The target is 26S proteasome non-ATPase regulatory subunit 13.

Target sequence: LYFLAPFIQKRDNSEIINPLSLVEIILHVARQMPEPITTITFLEKTKEKVKISEEAVILCKTTIGSLKLDINDLPATKKLIEEVEEILNNLPGVTSVHGRFYDLSSKYYRIVGNHAFYYKDALRYLGCVEAKDLPEAEQQERAFTLGLAGLLGEGVYNFGELLMHPVLESLRNTDKQWLIDTLYAFNAGNVEKFQALKTAWGQQ

Starting minibinder: SREEYRQMLKQLIEQILEGFIDAFLAQDKEGREQYIEAAKMVRDAIPPDDKELLHETDQVILLLELLHKQMN

Co-folded model of the target and the binder:
């Protein structure tokens, strides 16, 4: 115990690294760890050390949530998603941490099968990035899954944002063109009737 | 007792993590190196039959070394 005392009490630092940069370095290293639990523990401690930076705390929580999701700890992931969403809703504007959060939350909702929440948060993610910066295969996968979630999601009836999004163009002239056509037909068609059918199915 | 000793070793690792984070934030290269050495000293004190604690401590050492390498 005594040989560690100087290290334990060394806390007077006047020049520190940007806390957000520290968390980003931890993210980079996390991919090299064989197991996630040590990285989760480190991030929990880091979060307490960087509380002055709200963005750093958000990134810590989002990263912990992603690691918890990887080990299938769905309750812990859900709790972190709810905590971060509350914080983000109180921030002015959109930052890089918004995109990282929505990527996590959409993945969570896809896994638990909540298509409406997936649709909402996956669209928010696409609002945080430039579609052209994503690999073509990723654009196609995201567009296809998002379109299906819109059609299947309870309470989803307005597809205007998706239909105008550049990511949907990745499906044009592919064997998945039918999804684009279906979204246009649904958006122009009998929205109230389709909503009633979705609601009746959810009540079963 | 053996369980009390085991908990003491775990608490030492917790303090090492706290100190390493402080050194990392402060860009204190010598501090980071000292905490990595301290983690190895704790590892040397773990009973050989406590394979769980040995594994956990080896994971800590790996994490700290990787983080330290990024700051070089």
């Amino acid at each position: 115990l005594y040989f560690l005392a100087p290290f334990i009490q060394k806390r007077d630092n006047s020049e520190i690294i940007n806390p957000l940069s520290l968390v980003e370095i931890i993210l980079h290293v996390a991919r090299q760890m064989p197991e996630p639990i040590t990285t989760i523990t480190f991030l929990e401690k880091t979060k307490e050390k960087v509380k002055i930076s709200e963005e750093a705390v958000i990134l810590c929580k989002t990263t912990i949530g992603s690691l918890k999701l990887d080990i299938n700890d769905l309750p812990a992931t859900k709790k972190l998603i709810e905590e971060v969403e509350e914080i983000l809703n109180n921030l002015p504007g959109v930052t890089s941490v918004h995109g990282r959060f929505y990527d996590l939350s959409s993945k969570y909702y896809r896994i638990v099968g909540n298509h409406a929440f997936y649709y909402k948060d996956a669209l928010r993610y696409l609002g945080c990035v430039e579609a052209k910066d994503l690999p073509e295969a990723e654009q196609q996968e995201r567009a296809f899954t998002l379109g299906l979630a819109g059609l299947l999601g309870e309470g989803v009836y307005n597809f205007g944002e998706l239909l105008m999004h550049p990511v949907l163009e990745s499906l044009r002239n592919t064997d998945k063109q039918w999804l684009i056509d279906t979204l246009y037909a649904f958006n122009a068609g009998n929205v109230e009737k389709f909503q009633a059918l979705k609601t009746a199915w959810g009540q079963q | 007792s053996r369980e009390e000793y085991r908990q003491m070793l775990k608490q030492l690792i917790e303090q090492i993590l706290e100190g390493f984070i402080d050194a990392f934030l402060a860009q204190d290269k010598e501090g980071r190196e000292q905490y990595i050495e301290a983690a190895k000293m704790v590892r040397d004190a773990i009973p050989p039959d406590d394979k769980e604690l040995l594994h956990e401590t080896d994971q800590v050492i790996l994490l700290l070394e990787l983080l330290h390498k990024q700051m070089n």

The structures and binding changes described here all come from a computational model, and none has been measured.

## Candidate 1: Y35V

Versus the starting design, Y35V is predicted to bind worse. Tyr35, on the binder's second helix, lies against target Phe7 and hydrogen-bonds to the backbone of Phe7 and Ile8. Valine has neither the reach nor the hydroxyl for that job, which may explain the loss, although the variant cannot be placed reliably on the target. The starting design remains the current lead.

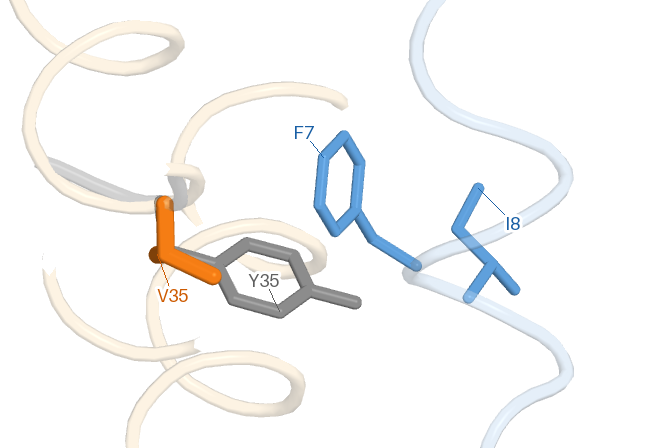
Y35V overlaid on the earlier pose, with the old side chain gray, the new one orange, and target Phe7 and Ile8 blue. Throughout, dashed lines are the polar contacts of just the one model drawn; the text goes by what most predictions agree on, which may be fewer bonds.

## Candidate 2: G19N

Introduced into this binder, G19N is a neutral change for predicted binding. Gly19 in helix 1 only grazes target Phe7, and asparagine finds no lasting partner. Elsewhere, binder Asp28 loses its salt bridge to target Lys10 and binder Gln34 leaves Phe7, apparently at little cost. Gly19 stays.

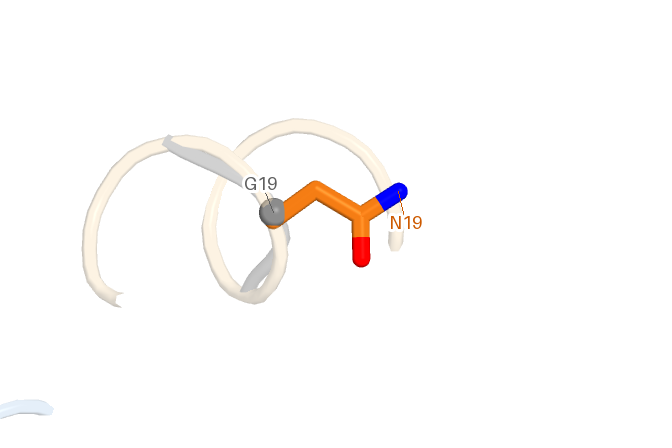
G19N with the old binder overlaid on the new pose and no target residue close enough to draw.

## Candidate 3: Q70A

Basically, Q70A pushes predicted binding downward. Gln70, near the end of helix 3, rests against target Ile25 and His28. The model gives no dependable placement for the variant, but a methyl group is probably too short to cover that stretch of target helix. The substitution is dropped.

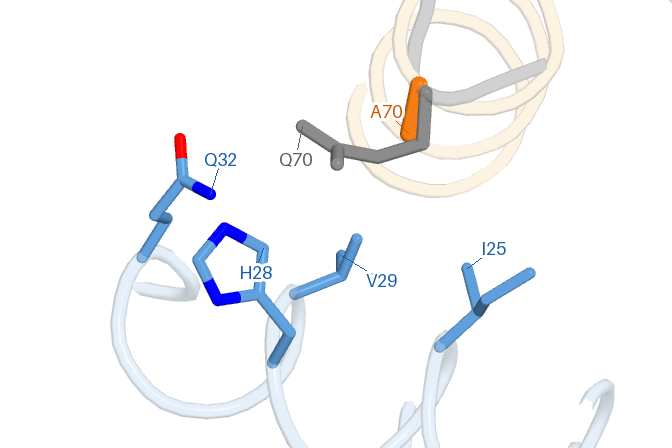
Q70A overlaid on the earlier pose, with target Ile25, His28, Val29 and Gln32.

## Candidate 4: L25I

For L25I, modelled binding to the target is lower. Binder Leu25, in helix 1, touches target Leu22 while its backbone hydrogen-bonds to that of target Ile17. Isoleucine is similarly greasy but branches right beside the backbone, which could disturb this arrangement. With no trustworthy pose for the variant, that remains an inference. Leucine is kept.

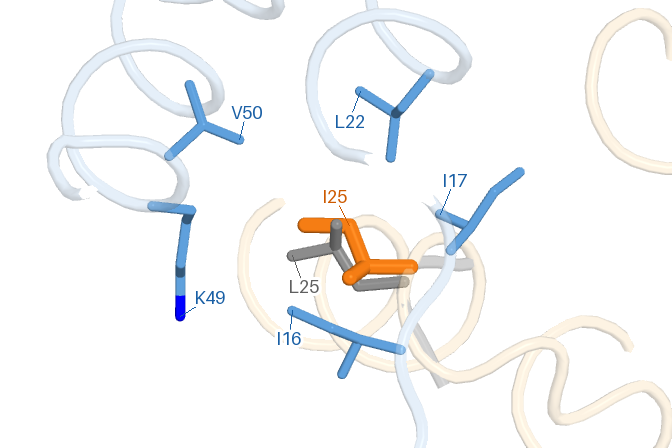
L25I overlaid on the earlier pose, with target Ile16, Ile17, Leu22, Lys49 and Val50.

## Candidate 5: L25W

Versus the current lead, L25W is expected to bind worse. The variant's placement is uncertain, but a bulky indole may not fit against target Leu22 while preserving the backbone bond to Ile17. Together with L25I, this suggests that the site cares about leucine's shape as well as its hydrophobicity. Leu25 stays.

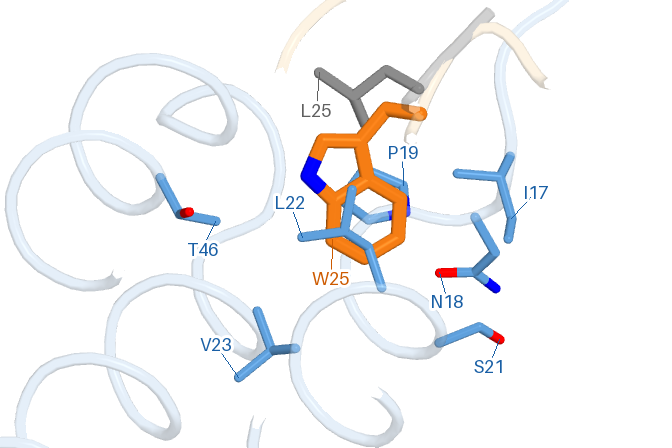
L25W overlaid on the earlier pose, with target residues including Ile17, Pro19, Leu22 and Thr46.

## Candidate 6: F24M

Introduced into this binder, F24M is a large improvement for predicted binding. Phe24 in helix 1 contacts target Leu22 and Ile25, whereas methionine keeps Leu22 and reaches Phe42. A flexible nonpolar chain plausibly settles into this hydrophobic patch better than a rigid ring.

Helix 3 also gains contacts, with binder Gln70 meeting target Val29 and binder Met71 meeting target Ile25. Binder Leu12, Asp28 and Gln34 lose their respective contacts with target Leu1, Lys10 and Phe7. This candidate becomes the current lead.

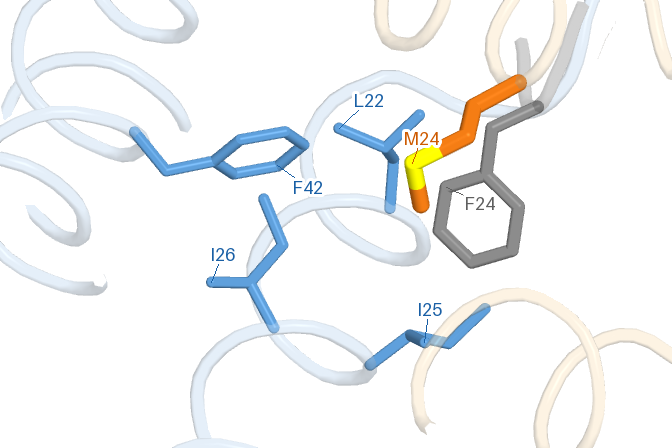
F24M with target Leu22, Ile25, Ile26 and Phe42.

## Candidate 7: Q70T

Basically, Q70T leaves predicted binding where it is. In the current lead, Gln70 touches target Ile25, His28 and Val29 and hydrogen-bonds to His28. Threonine gives up His28 but retains Ile25 and Val29. Given alanine's setback in the earlier background, some nonpolar coverage seems to matter more here than the hydrogen bond. Gln70 is retained.

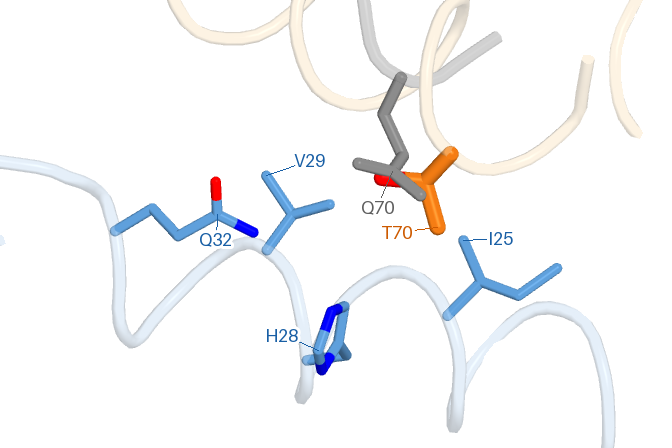
Q70T with target Ile25, His28, Val29 and Gln32.

## Candidate 8: L63A

For L63A, computed binding is far lower. Leu63 projects from helix 3 to meet target Met33, Thr38 and Phe42. Trimming it to alanine would probably leave a hole in this largely nonpolar cluster, and the model no longer settles on a convincing complex. The current lead is unchanged.

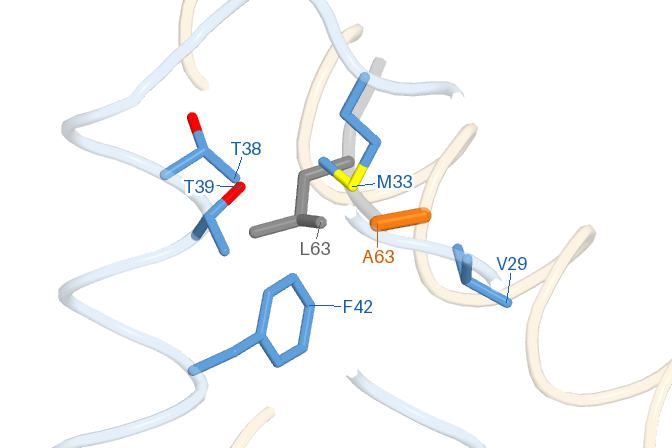
L63A with target Val29, Met33, Thr38, Thr39 and Phe42.

## Candidate 9: L63V

Versus the current lead, L63V is predicted to bind far worse. Valine still touches target Met33 and Thr38 but misses Phe42. Binder Glu18 also stops lying against target Lys45 and binder Gln70 leaves target Val29, while binder His55 gains packing against target Glu35. Both shorter replacements suggest that leucine's reach toward Phe42 is important, and Leu63 is kept.

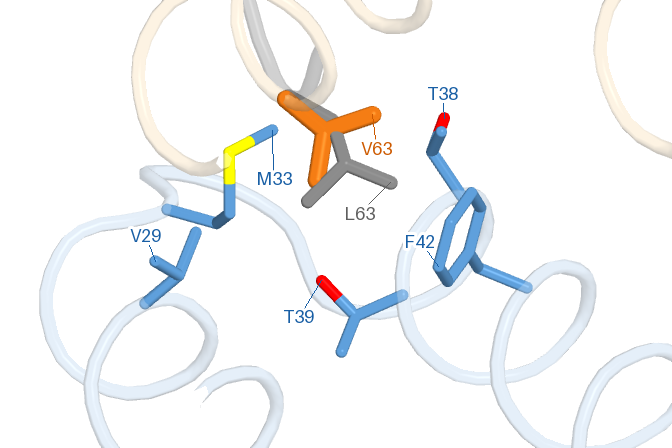
L63V with target Val29, Met33, Thr38, Thr39 and Phe42.

## Candidate 10: Q27F

Introduced into this binder, Q27F is a setback for modelled binding. Gln27, in the loop after helix 1, hydrogen-bonds to the backbone of target Glu15 and leans on Ile17. Phenylalanine only rests against Glu15. The target loop offers a polar backbone group that an amide can satisfy and a phenyl ring cannot, which likely contributes. Gln27 stays.

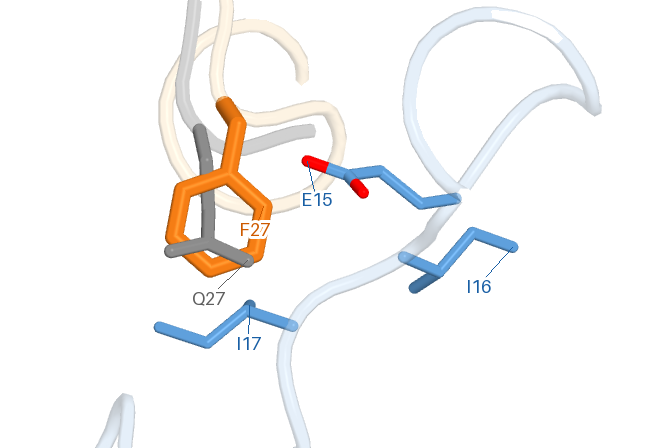
Q27F with target Glu15, Ile16 and Ile17.

## Candidate 11: E18N

Basically, E18N pushes expected binding downward. Glu18 in helix 1 runs alongside target Lys45 and Lys49 and forms salt bridges with them. The shorter, neutral asparagine touches only Lys49. Losing the charge pairing is the likely cost, and the substitution is not carried forward.

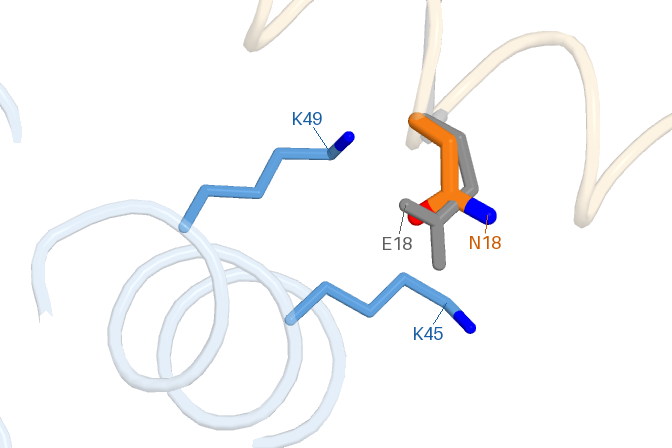
E18N with target Lys45 and Lys49.

## Candidate 12: M24H

For M24H, predicted binding is much lower. Binder Met24 nestles against target Leu22 and Phe42, and histidine would bring a rigid, polar ring into that greasy space. Poorly satisfied ring nitrogens are a plausible penalty, though the variant's pose is too uncertain to check. Met24 remains.

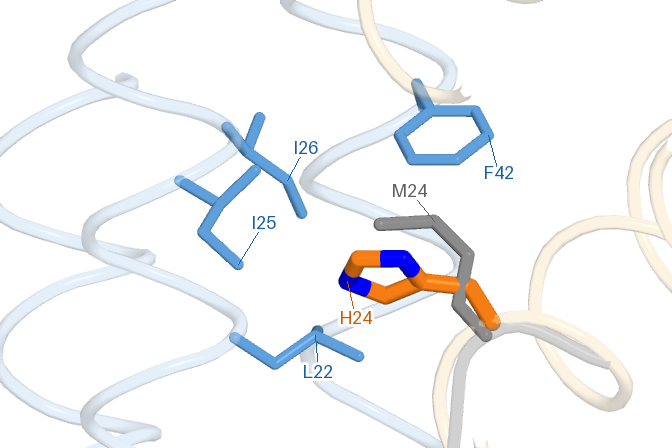
M24H overlaid on the earlier pose, with target Leu22, Ile25, Ile26 and Phe42.

## Candidate 13: L66N

Versus the current lead, L66N binds worse in the model. Leu66 in helix 3 covers target Val29 and Gln32, while asparagine keeps only Val29. A polar amide is presumably a poorer neighbor for valine's methyl groups, as well as covering less of the target helix. Leu66 is kept.

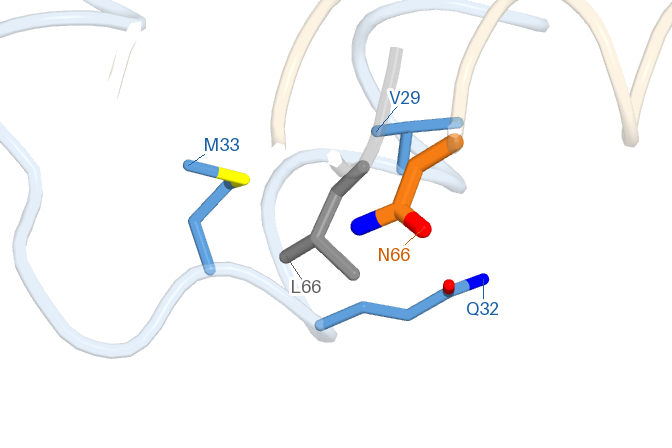
L66N with target Val29, Gln32 and Met33.

## Candidate 14: E18W

Introduced into this binder, E18W is a large setback for predicted binding. Tryptophan cannot replace the salt bridges from binder Glu18 to target Lys45 and Lys49, and no reliable bound arrangement emerges. Asparagine also removes the charge, so the heavier penalty here may reflect the added bulk. Glu18 stays.

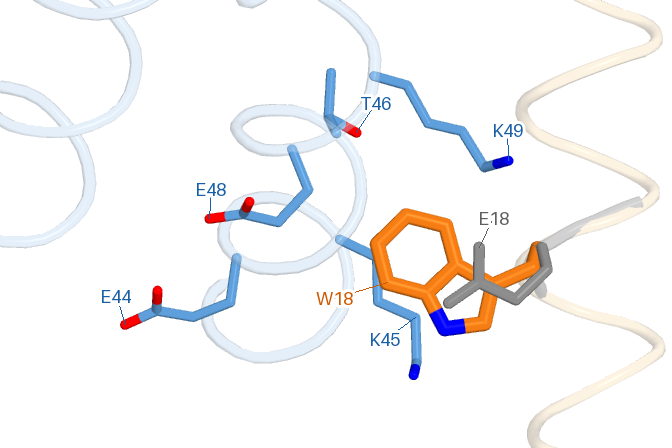
E18W overlaid on the earlier pose, with target Glu44, Lys45, Thr46, Glu48 and Lys49.

## Candidate 15: M24V

Basically, M24V pushes computed binding sharply downward. Valine holds on to target Leu22 but falls short of Phe42, and binder Glu18 and Asp22 lose their packing against target Lys45 and Lys49, respectively. Being nonpolar appears insufficient at position 24, where methionine's length and flexibility probably both count. Met24 is retained.

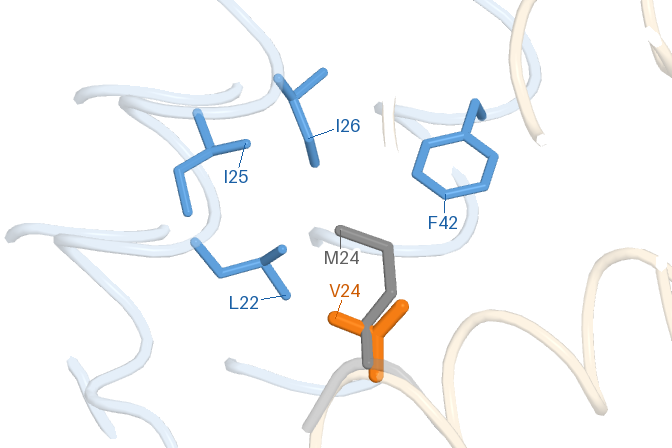
M24V with target Leu22, Ile25, Ile26 and Phe42.

## Candidate 16: E14D

For E14D, predicted binding to the target is higher. Glu14 in helix 1 already forms a salt bridge with target Lys45. Aspartate preserves it and also sits snugly against the lysine. With one less methylene, it may hold the same charge in place with less side-chain freedom to lose. E14D joins F24M in the current lead.

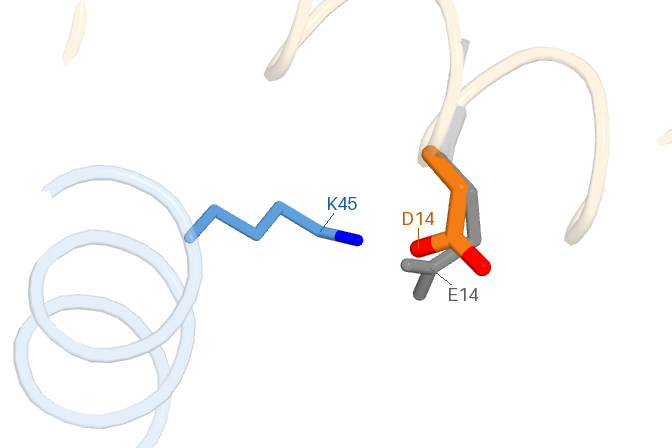
E14D with target Lys45.

## Candidate 17: L12Q

Versus the current lead, L12Q is predicted to bind better. In this background, Leu12 in helix 1 has no persistent target partner, whereas glutamine lies against Phe3 in the target's N-terminal loop. Glutamine may suit this spot because it can touch the ring while leaving its amide accessible to water. The substitution is carried forward.

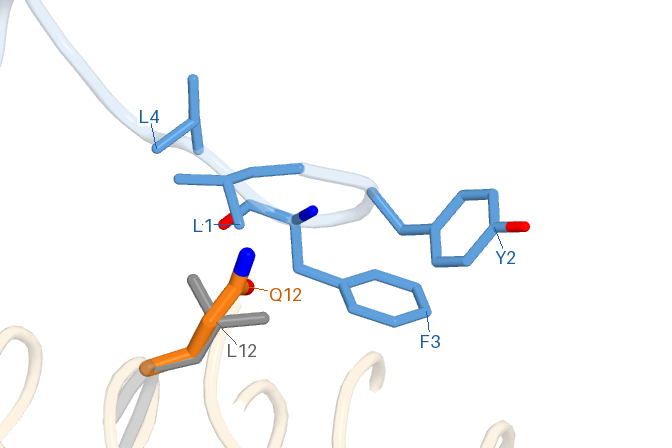
L12Q with the old binder overlaid on the new pose, beside target Leu1, Tyr2, Phe3 and Leu4.

## What this target wants

The best design overall is L12Q+E14D+F24M, which has a confidently modelled interface and is predicted to bind far better than the start.

Its sequence: SREEYRQMLKQQIDQILEGFIDAMLAQDKEGREQYIEAAKMVRDAIPPDDKELLHETDQVILLLELLHKQMN

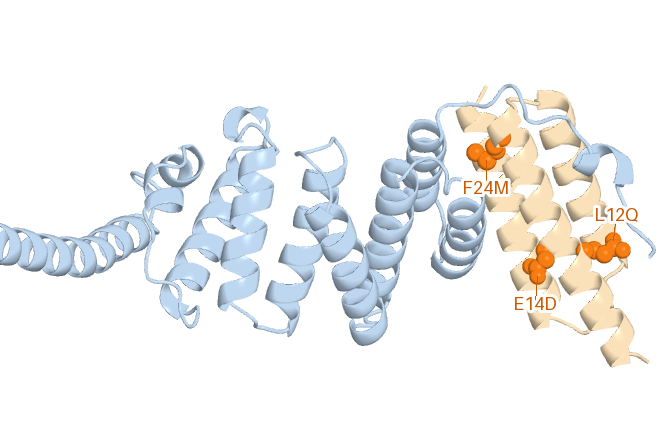
The whole final complex, with the target pale blue, the binder pale orange and the side chains of L12Q+E14D+F24M as orange spheres.

The predictions favor nonpolar side chains long enough to reach target Phe42, especially methionine at binder position 24 and leucine at 63. Shortening either to valine is very costly in the model, and neither ring tried at 24 matches methionine. Nearby, leucine is preferred at binder position 25, against target Leu22, and at 66, against target Val29 and Gln32. Binder Leu17, Phe20, Ile21 and Leu67 also contact Phe42, though no candidate tests them.

Opposite target Lys45 and Lys49, the predictions favor acidic residues on the binder: aspartate at 14 and glutamate at 18, with the untested Asp22 also pairing with Lys49. Along the target's loops, they favor binder Gln27 and Tyr35, whose side chains can hydrogen-bond to backbone, although Gln27 shows only its contact with target Ile17 in the final model. Glutamine is preferred over leucine at binder position 12, and position 70 accepts glutamine or threonine.

The changes to avoid, going by these predictions, are shrinking the binder's hydrophobic anchors or making them polar, reshaping Leu25, removing the charge at 18, putting purely nonpolar side chains at 27 or 35, and cutting position 70 back to alanine.